Designing a nanobody against signal peptidase I

The starting design is a 119-residue nanobody (VHH) modelled against signal peptidase I from Oikeobacillus pervagus, with its CDR3 loop lying along a target strand. Structures and binding outcomes here are all computed, and none is measured.

Target sequence: MTPTIQNEQKIQVDKKYYQDTPVKRGDIVLFEKEGEDFDQHAKRVIGLPNEMLEFKDGTVYIDGEKLSKKYHFNHVEGEAIQLKKNEYFVIGDNALSSKDSRHFGPLQEEEILGKVIIEED

Starting nanobody: QVQLQESGGGLVQAGGSLRLSCAASGSLASLDVLGWYRQAPGKLRELVAAINSGGDTKYADSVKGRFTISRDNAKNTVYLQMNSLKAEDTAVYYCNARRFLDNILTIYWGQGTQVTVSS

Predicted structure:
């Protein structure tokens, strides 16, 4: 038996959510990075505009404060970065196996397509 | 529900050509984007080529001029023609399809087919 590979993923997205609501830390956003048309991604927002992110001891510090443990990352490393006023930093929940801002840099606000809606069972 | 199955992978000499096929169990005409991704050992999965319902195409810079994506809706099949293959093209190639309907993005993946380019 080979490992089960899910051949279908459904992601519910509210495309209008951010018209009246700011993007918040912890939101999962759908975005399309410039130069990667046709390839939408969903990742968790960890860095907000104007924040300084530093990576130390496998975790993230935001403006010198350790990121809450509720953001369950196995081990994250990256270069320190000062986010600009329209920039967001996203990290995949499995930071070892997916592209996120550590690979392609911060998102620009206009690259965010909407908020991913997570429903509880 | 759409199921995707790749075929046409294998071993090929550098400079050679290979054509991948992806058969779909559902109608390709209902899908917004069709594409091919690849993943080499120890690397992240990356987009290789995509085609939308209007016929616009997108290619990774590393394959432009060498690879061509096409679709045949009557046969429910998407193709990747790979020419002038290089060792760095060695990877598992995955067929992918996307549909964005009613605020739901649905992403379908195939099982993958190995392409190995020997130098």
């Amino acid at each position: 038996m080979t490992p089960t590979i899910q051949n279908e993923q459904k992601i519910q997205v509210d495309k209008k959510y951010y018209q009246d609501t700011p993007v918040k830390r912890g939101d999962i956003v759908l975005f399309e990075k410039e130069g990667e048309d046709f390839d939408q991604h969903a990742k968790r927002v960890i860095g907000l505009p104007n924040e300084m992110l530093e990576f130390k001891d496998g975790t993230v510090y935001i403006d010198g404060e350790k990121l809450s443990k509720k953001y369950h990352f196995n081990h994250v490393e990256g270069e320190a970065i000062q986010l600009k006023k329209n920039e967001y930093f996203v990290i995949g929940d499995n930071a070892l196996s997916s592209k996120d801002s550590r690979h392609f840099g911060p998102l620009q606000e206009e690259e965010i397509l909407g908020k991913v809606i997570i429903e509880e069972d | 529900q759409v199921q995707l199955q790749e075929s046409g992978g294998g071993l090929v000499q550098a400079g050679g050509s290979l054509r991948l096929s992806c058969a779909a169990s559902g109608s390709l005409a209902s899908l917004d984007v069709l594409g091919w991704y690849r993943q080499a050992p120890g690397k992240l999965r990356e987009l290789v080529a995509a085609i939308n319902s209007g016929g616009d195409t997108k290619y990774a810079d590393s394959v432009k001029g060498r690879f061509t994506i096409s679709r045949d809706n009557a046969k429910n099949t998407v193709y990747l023609q790979m020419n002038s293959l290089k060792a760095e093209d060695t990877a598992v190639y995955y067929c992918n399809a996307r549909r964005f309907l009613d605020n739901i993005l649905t992403i379908y993946w195939g099982q993958g087919t190995q392409v190995t380019v020997s130098s």

Numbering is sequential along each chain, without an antibody scheme. CDR3 pairs backbone to backbone with target Gln9, Ile11 and Val13. Nanobody Val33 in CDR1 and Ala50, Asn52 and Lys58 in CDR2 gather around target Phe38, while framework Leu44 rests on target Ser97 to Lys99 and His103. All mutations are in the nanobody, and each design is built on the reference, the best design so far.

Q: In CDR3, Arg98 forms a salt bridge with target Asp39, Ile104 touches target Lys10, and Leu105 packs against target Ile11 and Leu30. The claim is that p.Arg98Leu/p.Ile104Leu/p.Leu105Lys binds better than the reference. Agree or disagree?

A: Disagree; it is predicted to bind far worse, and no reliable pose emerges. Losing the salt bridge and putting a charge against hydrophobic side chains are both plausible causes.

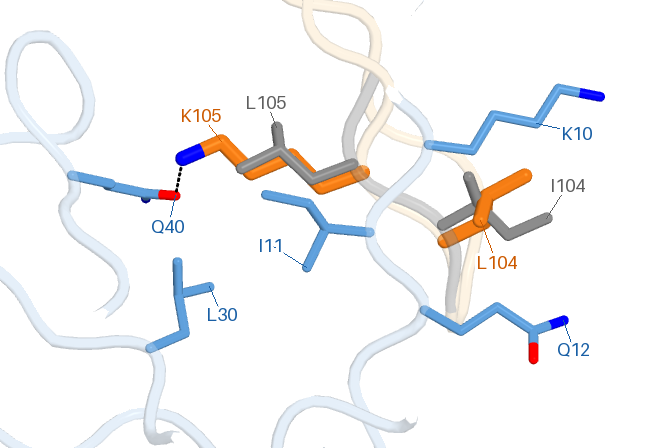
Mutations p.Leu105Lys/p.Ile104Leu near target Lys10, Ile11 and Leu30, with old side chains gray, new ones orange and target residues blue. In every panel, a dashed line is a polar contact in that particular model; only those that persist from model to model count as bonds in the text.

Q: Val33 packs against target Phe38, which CDR2's Asp56 only grazes. Which way does binding move with p.Val33Leu/p.Asp56Tyr?

A: Downward, in the model. Both new residues meet Phe38, and Leu33 reaches target Asp39, but framework Leu44 and Leu47 lose contacts. Extra bulk here may nudge the framework out of place.

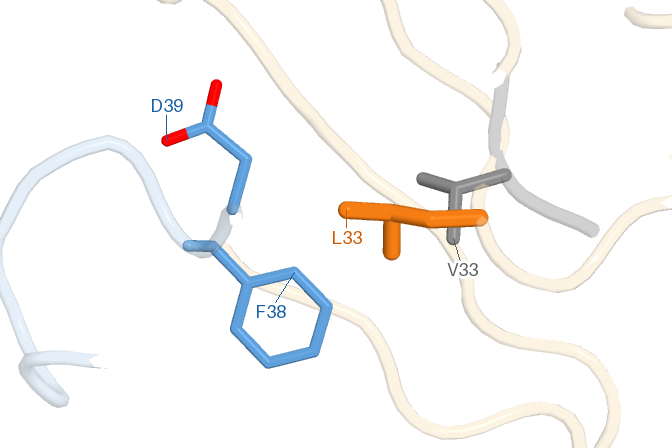
Mutation p.Val33Leu beside target Phe38 and Asp39.

Q: Ala50 and Lys58 touch target Phe38, Lys58 hydrogen-bonds to the target Gly35 backbone, and Ile107 pairs with target Gln9. Might p.Ala50Val/p.Lys58Gln/p.Ile107Thr make a weaker binder?

A: Yes, a far weaker one is predicted, with no dependable placement. Valine may crowd Phe38, and glutamine removes a positive charge beside an acidic loop, though neither effect is isolated.

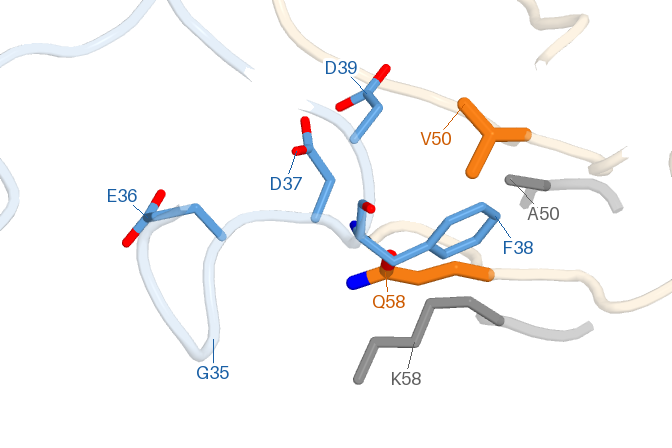
Mutations p.Lys58Gln/p.Ala50Val beside target Gly35 to Asp39.

Q: Lys58 lies against the target's Gly35 and Phe38, and Phe100 against its Val13 and Lys15. Which binds more strongly, p.Lys58Arg/p.Phe100Asp or the reference?

A: The variant is predicted to be stronger and becomes the reference. Arg58 hydrogen-bonds to the backbone of target Glu36 and Asp37 and forms a salt bridge with Glu36, while Asp100 forms one with Lys15. Matching charges at both sites probably helps. The pose also shifts: Arg98 loses its bridge to target Asp39, and CDR3 slides along the strand, so Asn103, Leu105 and Ile107 now pair with target Lys15, Val13 and Ile11.

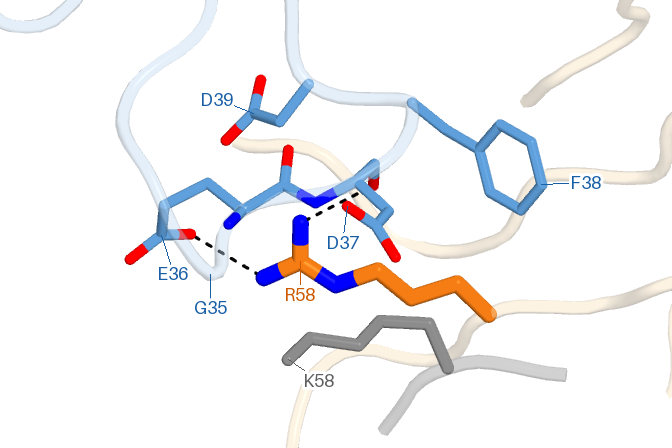
Mutation p.Lys58Arg beside target Gly35 to Asp39.

Q: Arg58 bridges to target Glu36, Asp100 bridges to target Lys15, and Asn103 pairs with that lysine's backbone. Would you agree that p.Arg58Lys/p.Asp100Phe/p.Asn103Gly improves binding?

A: No; predicted binding is far worse, and the complex has no convincing pose. This amounts to the starting design with glycine at 103, suggesting that a flexible residue there may unsettle the strand pairing.

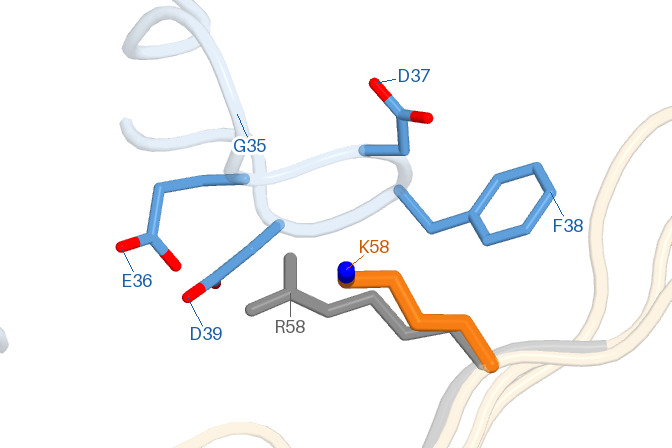
Mutation p.Arg58Lys, laid onto the earlier design's pose, near target Glu36, Asp37 and Phe38.

Q: Asp56 skims target Phe38, while Arg58 and Asp100 hold target Glu36 and Lys15. Where does p.Asp56Glu/p.Arg58Gly/p.Asp100Phe take binding?

A: The prediction goes down. Glu56 and Gly58 hardly reach Phe38, and Phe100 rests on Lys15 without complementing its charge. Giving up both salt bridges together is a likely cost.

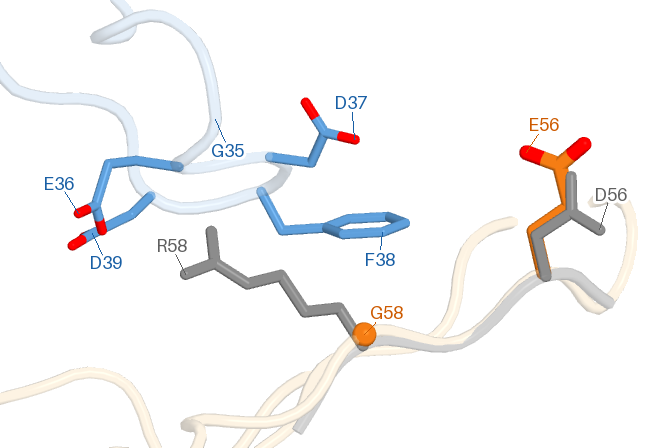
Mutations p.Arg58Gly/p.Asp56Glu near target Glu36, Asp37 and Phe38.

Q: Val33 touches target Phe38, Ile104 lies on target Gln12 and Asp14, and Tyr108 on target Lys10. Could you tell me whether p.Val33Trp/p.Ile104Leu/p.Tyr108Leu weakens binding?

A: It does, by prediction. Trp33 and Leu108 keep their partners, but Leu104 loses Asp14. Nanobody Asn52 also leaves Phe38 and Arg58 loses its hydrogen bond to the target Glu36 backbone, perhaps because tryptophan crowds the site.

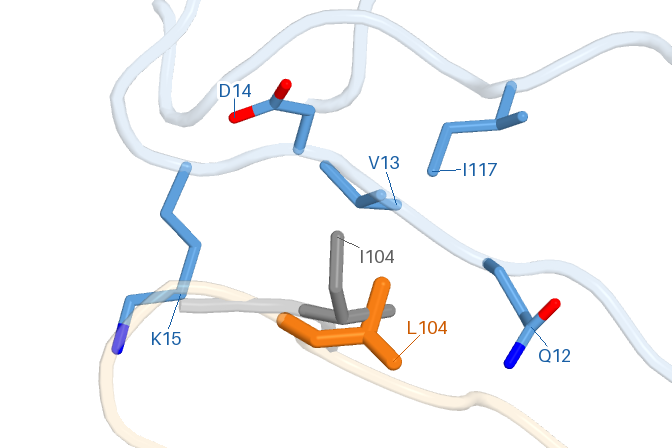
Mutation p.Ile104Leu beside target Gln12 to Lys15.

Q: Arg58 grips target Glu36 and Asp37, and Leu105 packs against target Lys15 and Leu30. How does p.Arg58Gly/p.Leu105Thr rank against the reference?

A: They look equivalent in the model, and the reference stays. Gly58 gives up the grip. Thr105 loses Leu30 but keeps the backbone pairing and hydrogen-bonds to Lys15. That bond may compensate, or Arg58 may matter less than its contacts suggest.

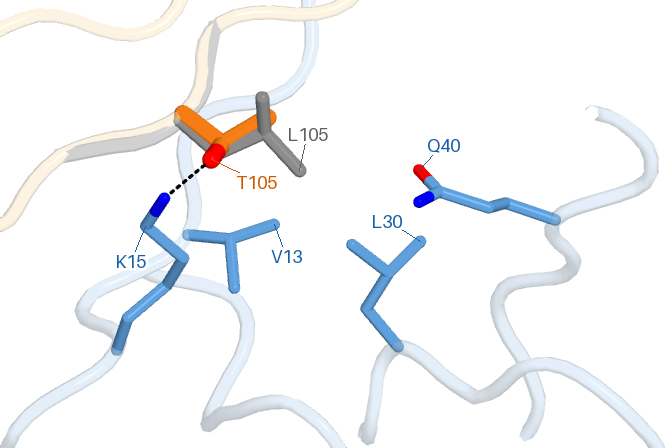
Mutation p.Leu105Thr near target Val13, Lys15 and Leu30.

Q: Ala50 touches target Phe38, Asp100 bridges to target Lys15, and Ile107 pairs with target Ile11 while packing on target Leu30. Suppose someone says p.Ala50Arg/p.Asp100Tyr/p.Ile107Leu binds better. Do you agree?

A: No; it is computed to be far worse and finds no settled pose. Arginine may be too large at 50, tyrosine cannot form the salt bridge, and leucine favors strands less than isoleucine does. Any could contribute.

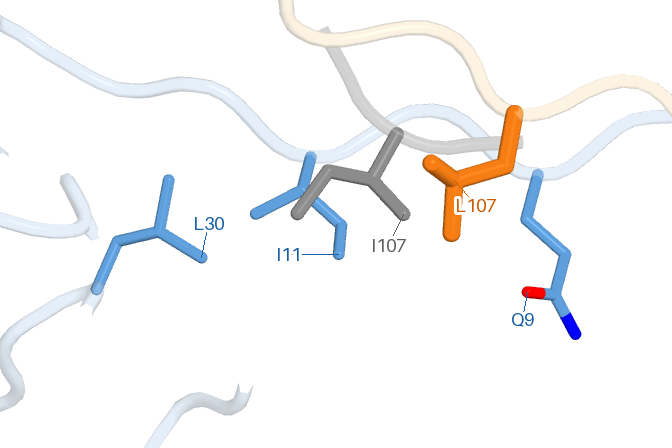
Mutation p.Ile107Leu near target Gln9, Ile11 and Leu30.

Q: Along the target strand, Ile104 touches Gln12 and Asp14, Leu105 touches Lys15 and nearby Leu30, and Thr106 touches Lys10 and Gln12. In which direction does p.Ile104Phe/p.Leu105Phe/p.Thr106Ile move binding?

A: Upward, as modelled, and this becomes the reference. Phe104 adds target Val13, Phe105 adds target Val13 and Leu113, and Ile106 keeps threonine's partners. Broader hydrophobic packing seems to outweigh the loss of Asp100's salt bridge, though the credit belongs to the set.

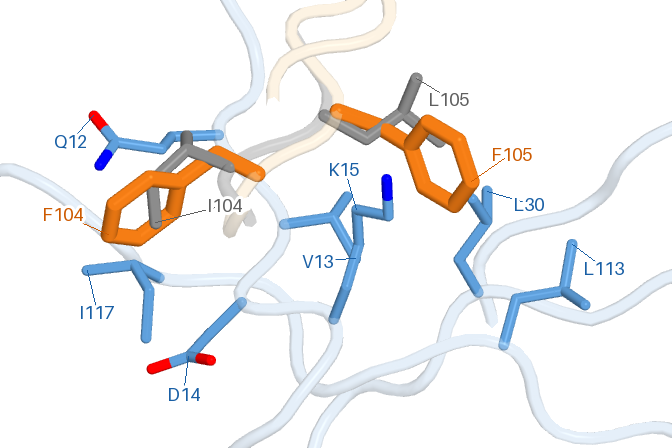
Mutations p.Leu105Phe/p.Ile104Phe near target Gln12, Val13, Asp14, Leu30 and Leu113.

Q: Ala50 packs on target Phe38, Asp56 brushes it, and Asn103 hydrogen-bonds to target Lys15 and Lys16. I wonder, does p.Ala50Glu/p.Asp56Glu/p.Asn103His give a weaker binder?

A: Yes, the model expects a weaker one. His103 trades the Lys16 hydrogen bond for one to target Asp14. Neither glutamate keeps a steady contact, and Val33 loses Phe38. The target's acidic loop may repel a new negative charge at 50.

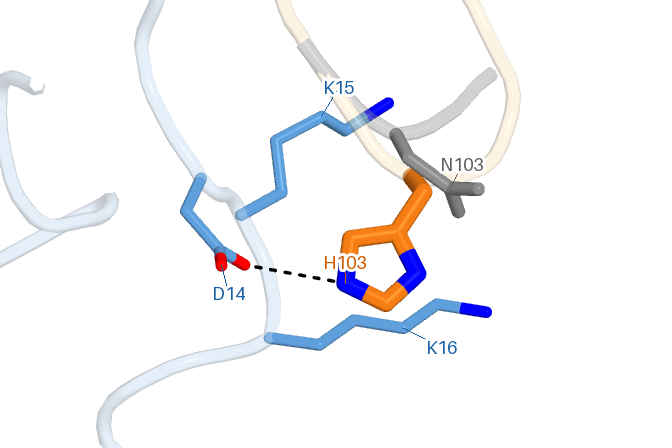
Mutation p.Asn103His beside target Asp14, Lys15 and Lys16.

Q: Asn52 touches target Phe38, Asp102 grazes target Lys15 and Lys16, and Phe105 packs on target Val13, Lys15, Leu30 and Leu113. Which is stronger, p.Asn52Ile/p.Asp102Ser/p.Phe105Lys or the reference?

A: The reference, by a wide predicted margin; the variant cannot be placed reliably. Lysine at 105 is again a suspect, bringing positive charge to a hydrophobic patch beside Lys15.

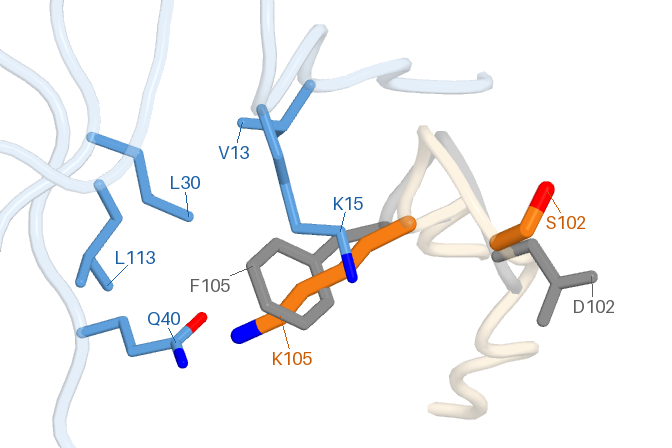
Mutations p.Phe105Lys/p.Asp102Ser near target Val13, Lys15, Leu30 and Leu113.

Q: Arg58 holds target Glu36 and Asp37, Ile107 packs on target Leu30, and Tyr108 on target Lys10. The claim is that p.Arg58Met/p.Ile107Asp/p.Tyr108Asn is the better binder. Agree or disagree?

A: Disagree; the prediction is far worse, with no trustworthy pose. An earlier design tolerated losing Arg58, so suspicion falls more on CDR3, where Asp107 would set a charge against Leu30.

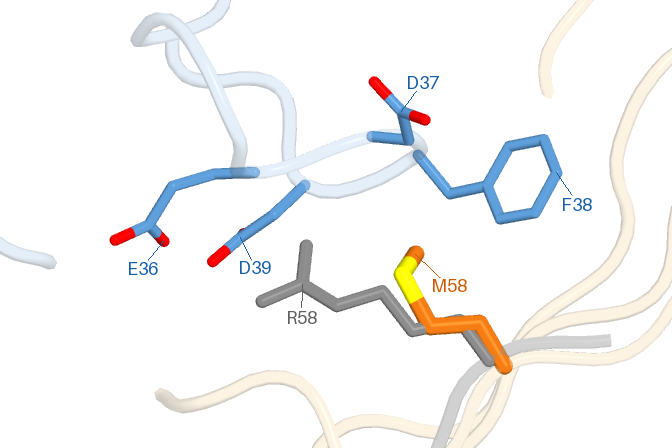
Mutation p.Arg58Met, laid onto the earlier design's pose, near target Glu36 to Asp39.

Q: Arg98 hydrogen-bonds to target Gln40, Asp102 skims target Lys15 and Lys16, and Phe104 covers target Gln12 to Asp14. How does binding move with p.Arg98Lys/p.Asp102Ala/p.Phe104Val?

A: Predicted binding stays about flat, so the reference is kept. Lys98 touches Gln40 without the hydrogen bond, and Ala102 and Val104 make only glancing contact. Asp100 regains its salt bridge, which may offset the losses. The ring at 104 appears dispensable.

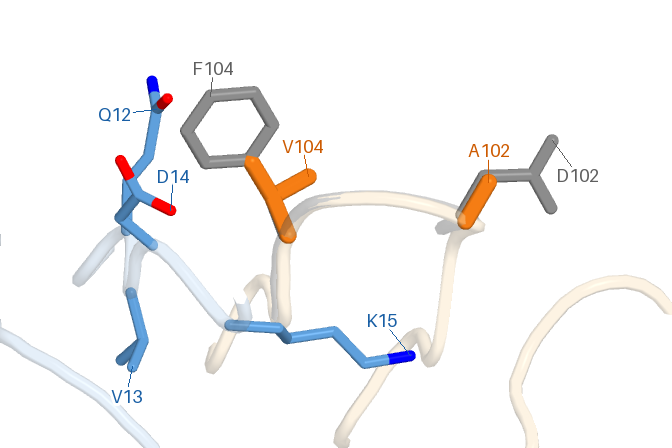
Mutations p.Phe104Val/p.Asp102Ala beside target Gln12 to Lys15.

Q: Arg98 bonds to target Gln40, Asp102 sits loosely by target Lys15 and Lys16, and Phe105 covers the target's Val13 and Leu30 patch. Might p.Arg98Phe/p.Asp102Ser/p.Phe105Leu weaken binding?

A: Yes, it is predicted to. Phe98 touches Gln40 but cannot make arginine's hydrogen bond, Ser102 remains peripheral, and Leu105 keeps the same partners. Losing the charge at 98 or the ring at 105 could be responsible; the contacts do not settle it.

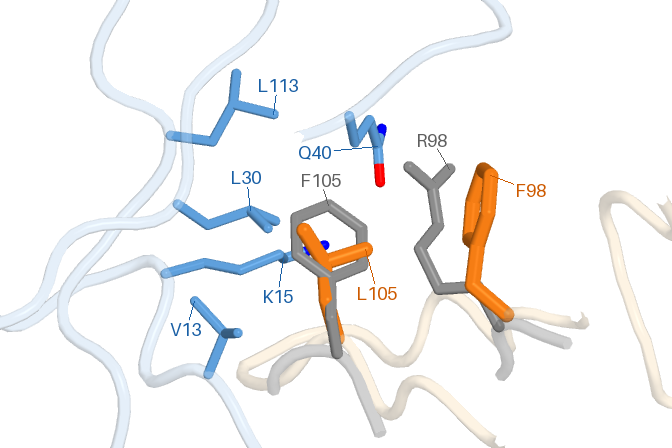
Mutations p.Phe105Leu/p.Arg98Phe near target Val13, Leu30, Gln40 and Leu113.

Q: Ala50 packs on target Phe38, Thr57 scarcely reaches it, and Asn103 bonds to target Lys15 and Lys16. Which ranks higher, p.Ala50Gly/p.Thr57Ser/p.Asn103Ser or the reference?

A: Neither; they are computed to be about equal, and the reference stands. Gly50 and Ser57 only brush Phe38, but framework Leu47 now packs against it. Ser103 loses Lys16 yet still pairs with Lys15, suggesting that the backbone bond matters more.

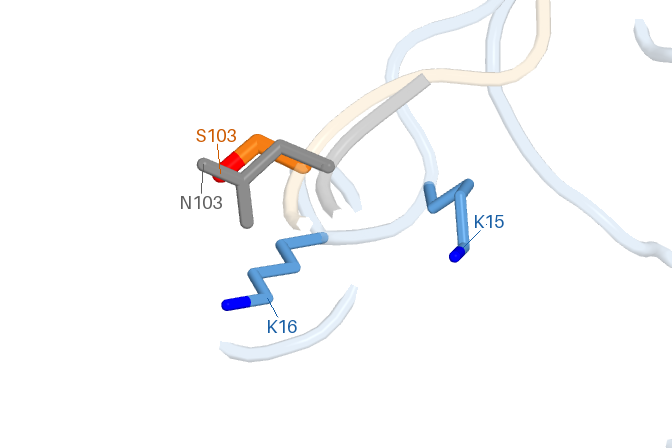
Mutation p.Asn103Ser beside target Lys15 and Lys16.

Q: Ala29 in CDR1 has no steady contact, Val33 touches target Phe38, and Phe105 packs on target Val13, Lys15, Leu30 and Leu113. Would you agree that p.Ala29Glu/p.Val33Ile/p.Phe105Tyr binds better?

A: Yes, it is predicted to, and it becomes the reference. Glu29 stays out of contact, Ile33 keeps Phe38, and Tyr105 keeps its partners except Leu113. Asp56 now packs on Phe38, and Asp100 bridges to Lys15 again. These indirect gains may help, but no single mutation clearly explains them.

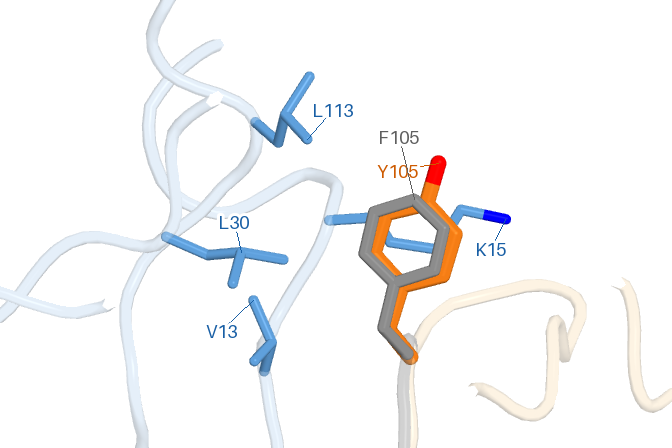
Mutation p.Phe105Tyr near target Val13, Lys15, Leu30 and Leu113.

Q: Arg98 bonds to target Gln40, Tyr105 packs on target Val13, Lys15 and Leu30, and Ile106 on target Lys10 and Gln12. Which way does binding go with p.Arg98Met/p.Tyr105Arg/p.Ile106Leu?

A: Sharply downward, in the model. Met98 loses the hydrogen bond and Leu106 loses Lys10. Arg105 keeps the backbone pairing and bonds to Gln40, but no longer packs on Val13 or Leu30. Uncovering that hydrophobic patch probably contributes.

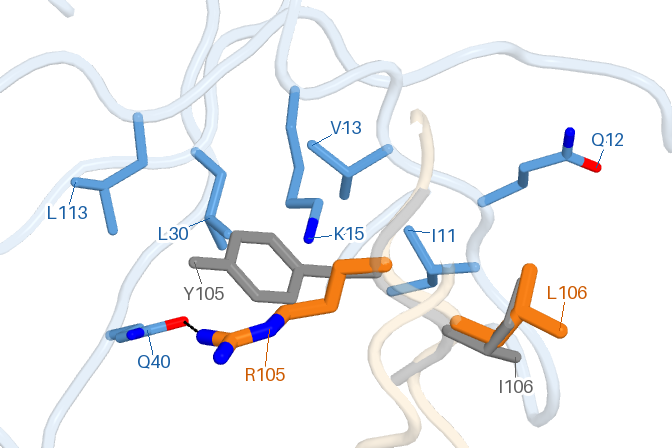
Mutations p.Tyr105Arg/p.Ile106Leu near target Gln12, Val13, Lys15, Leu30 and Gln40.

The best design overall carries p.Ala29Glu/p.Val33Ile/p.Lys58Arg/p.Phe100Asp/p.Ile104Phe/p.Leu105Tyr/p.Thr106Ile. It is predicted to bind far better than the start, with a confidently modelled interface.

Final nanobody: QVQLQESGGGLVQAGGSLRLSCAASGSLESLDILGWYRQAPGKLRELVAAINSGGDTRYADSVKGRFTISRDNAKNTVYLQMNSLKAEDTAVYYCNARRDLDNFYIIYWGQGTQVTVSS

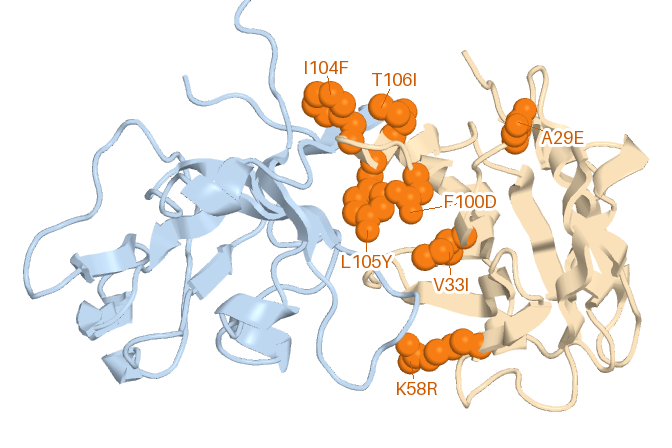
The whole final complex, with the target pale blue, the nanobody pale orange and side chains that differ from the start as orange spheres.

What does this target want? Since mutations always came in groups, each preference is an inference. The predictions favor a strand that pairs nanobody positions 103, 105, 107 and 109 with target Lys15, Val13, Ile11 and Gln9. They favor an aromatic residue at 105 over target Val13 and Leu30, and isoleucine at 106 and 107, with some latitude at 104. Around target Phe38, they favor valine or isoleucine at 33 and alanine or glycine at 50.

The favored charges are Asp100 near target Lys15, arginine or lysine at 98 beside target Gln40, and, less decisively, Arg58 against the target's acidic loop. The predictions disfavor positive charge at 105, replacing Ile107, glycine at 103, hydrophobic residues at 98, leucine or tryptophan at 33, and anything larger than alanine at 50.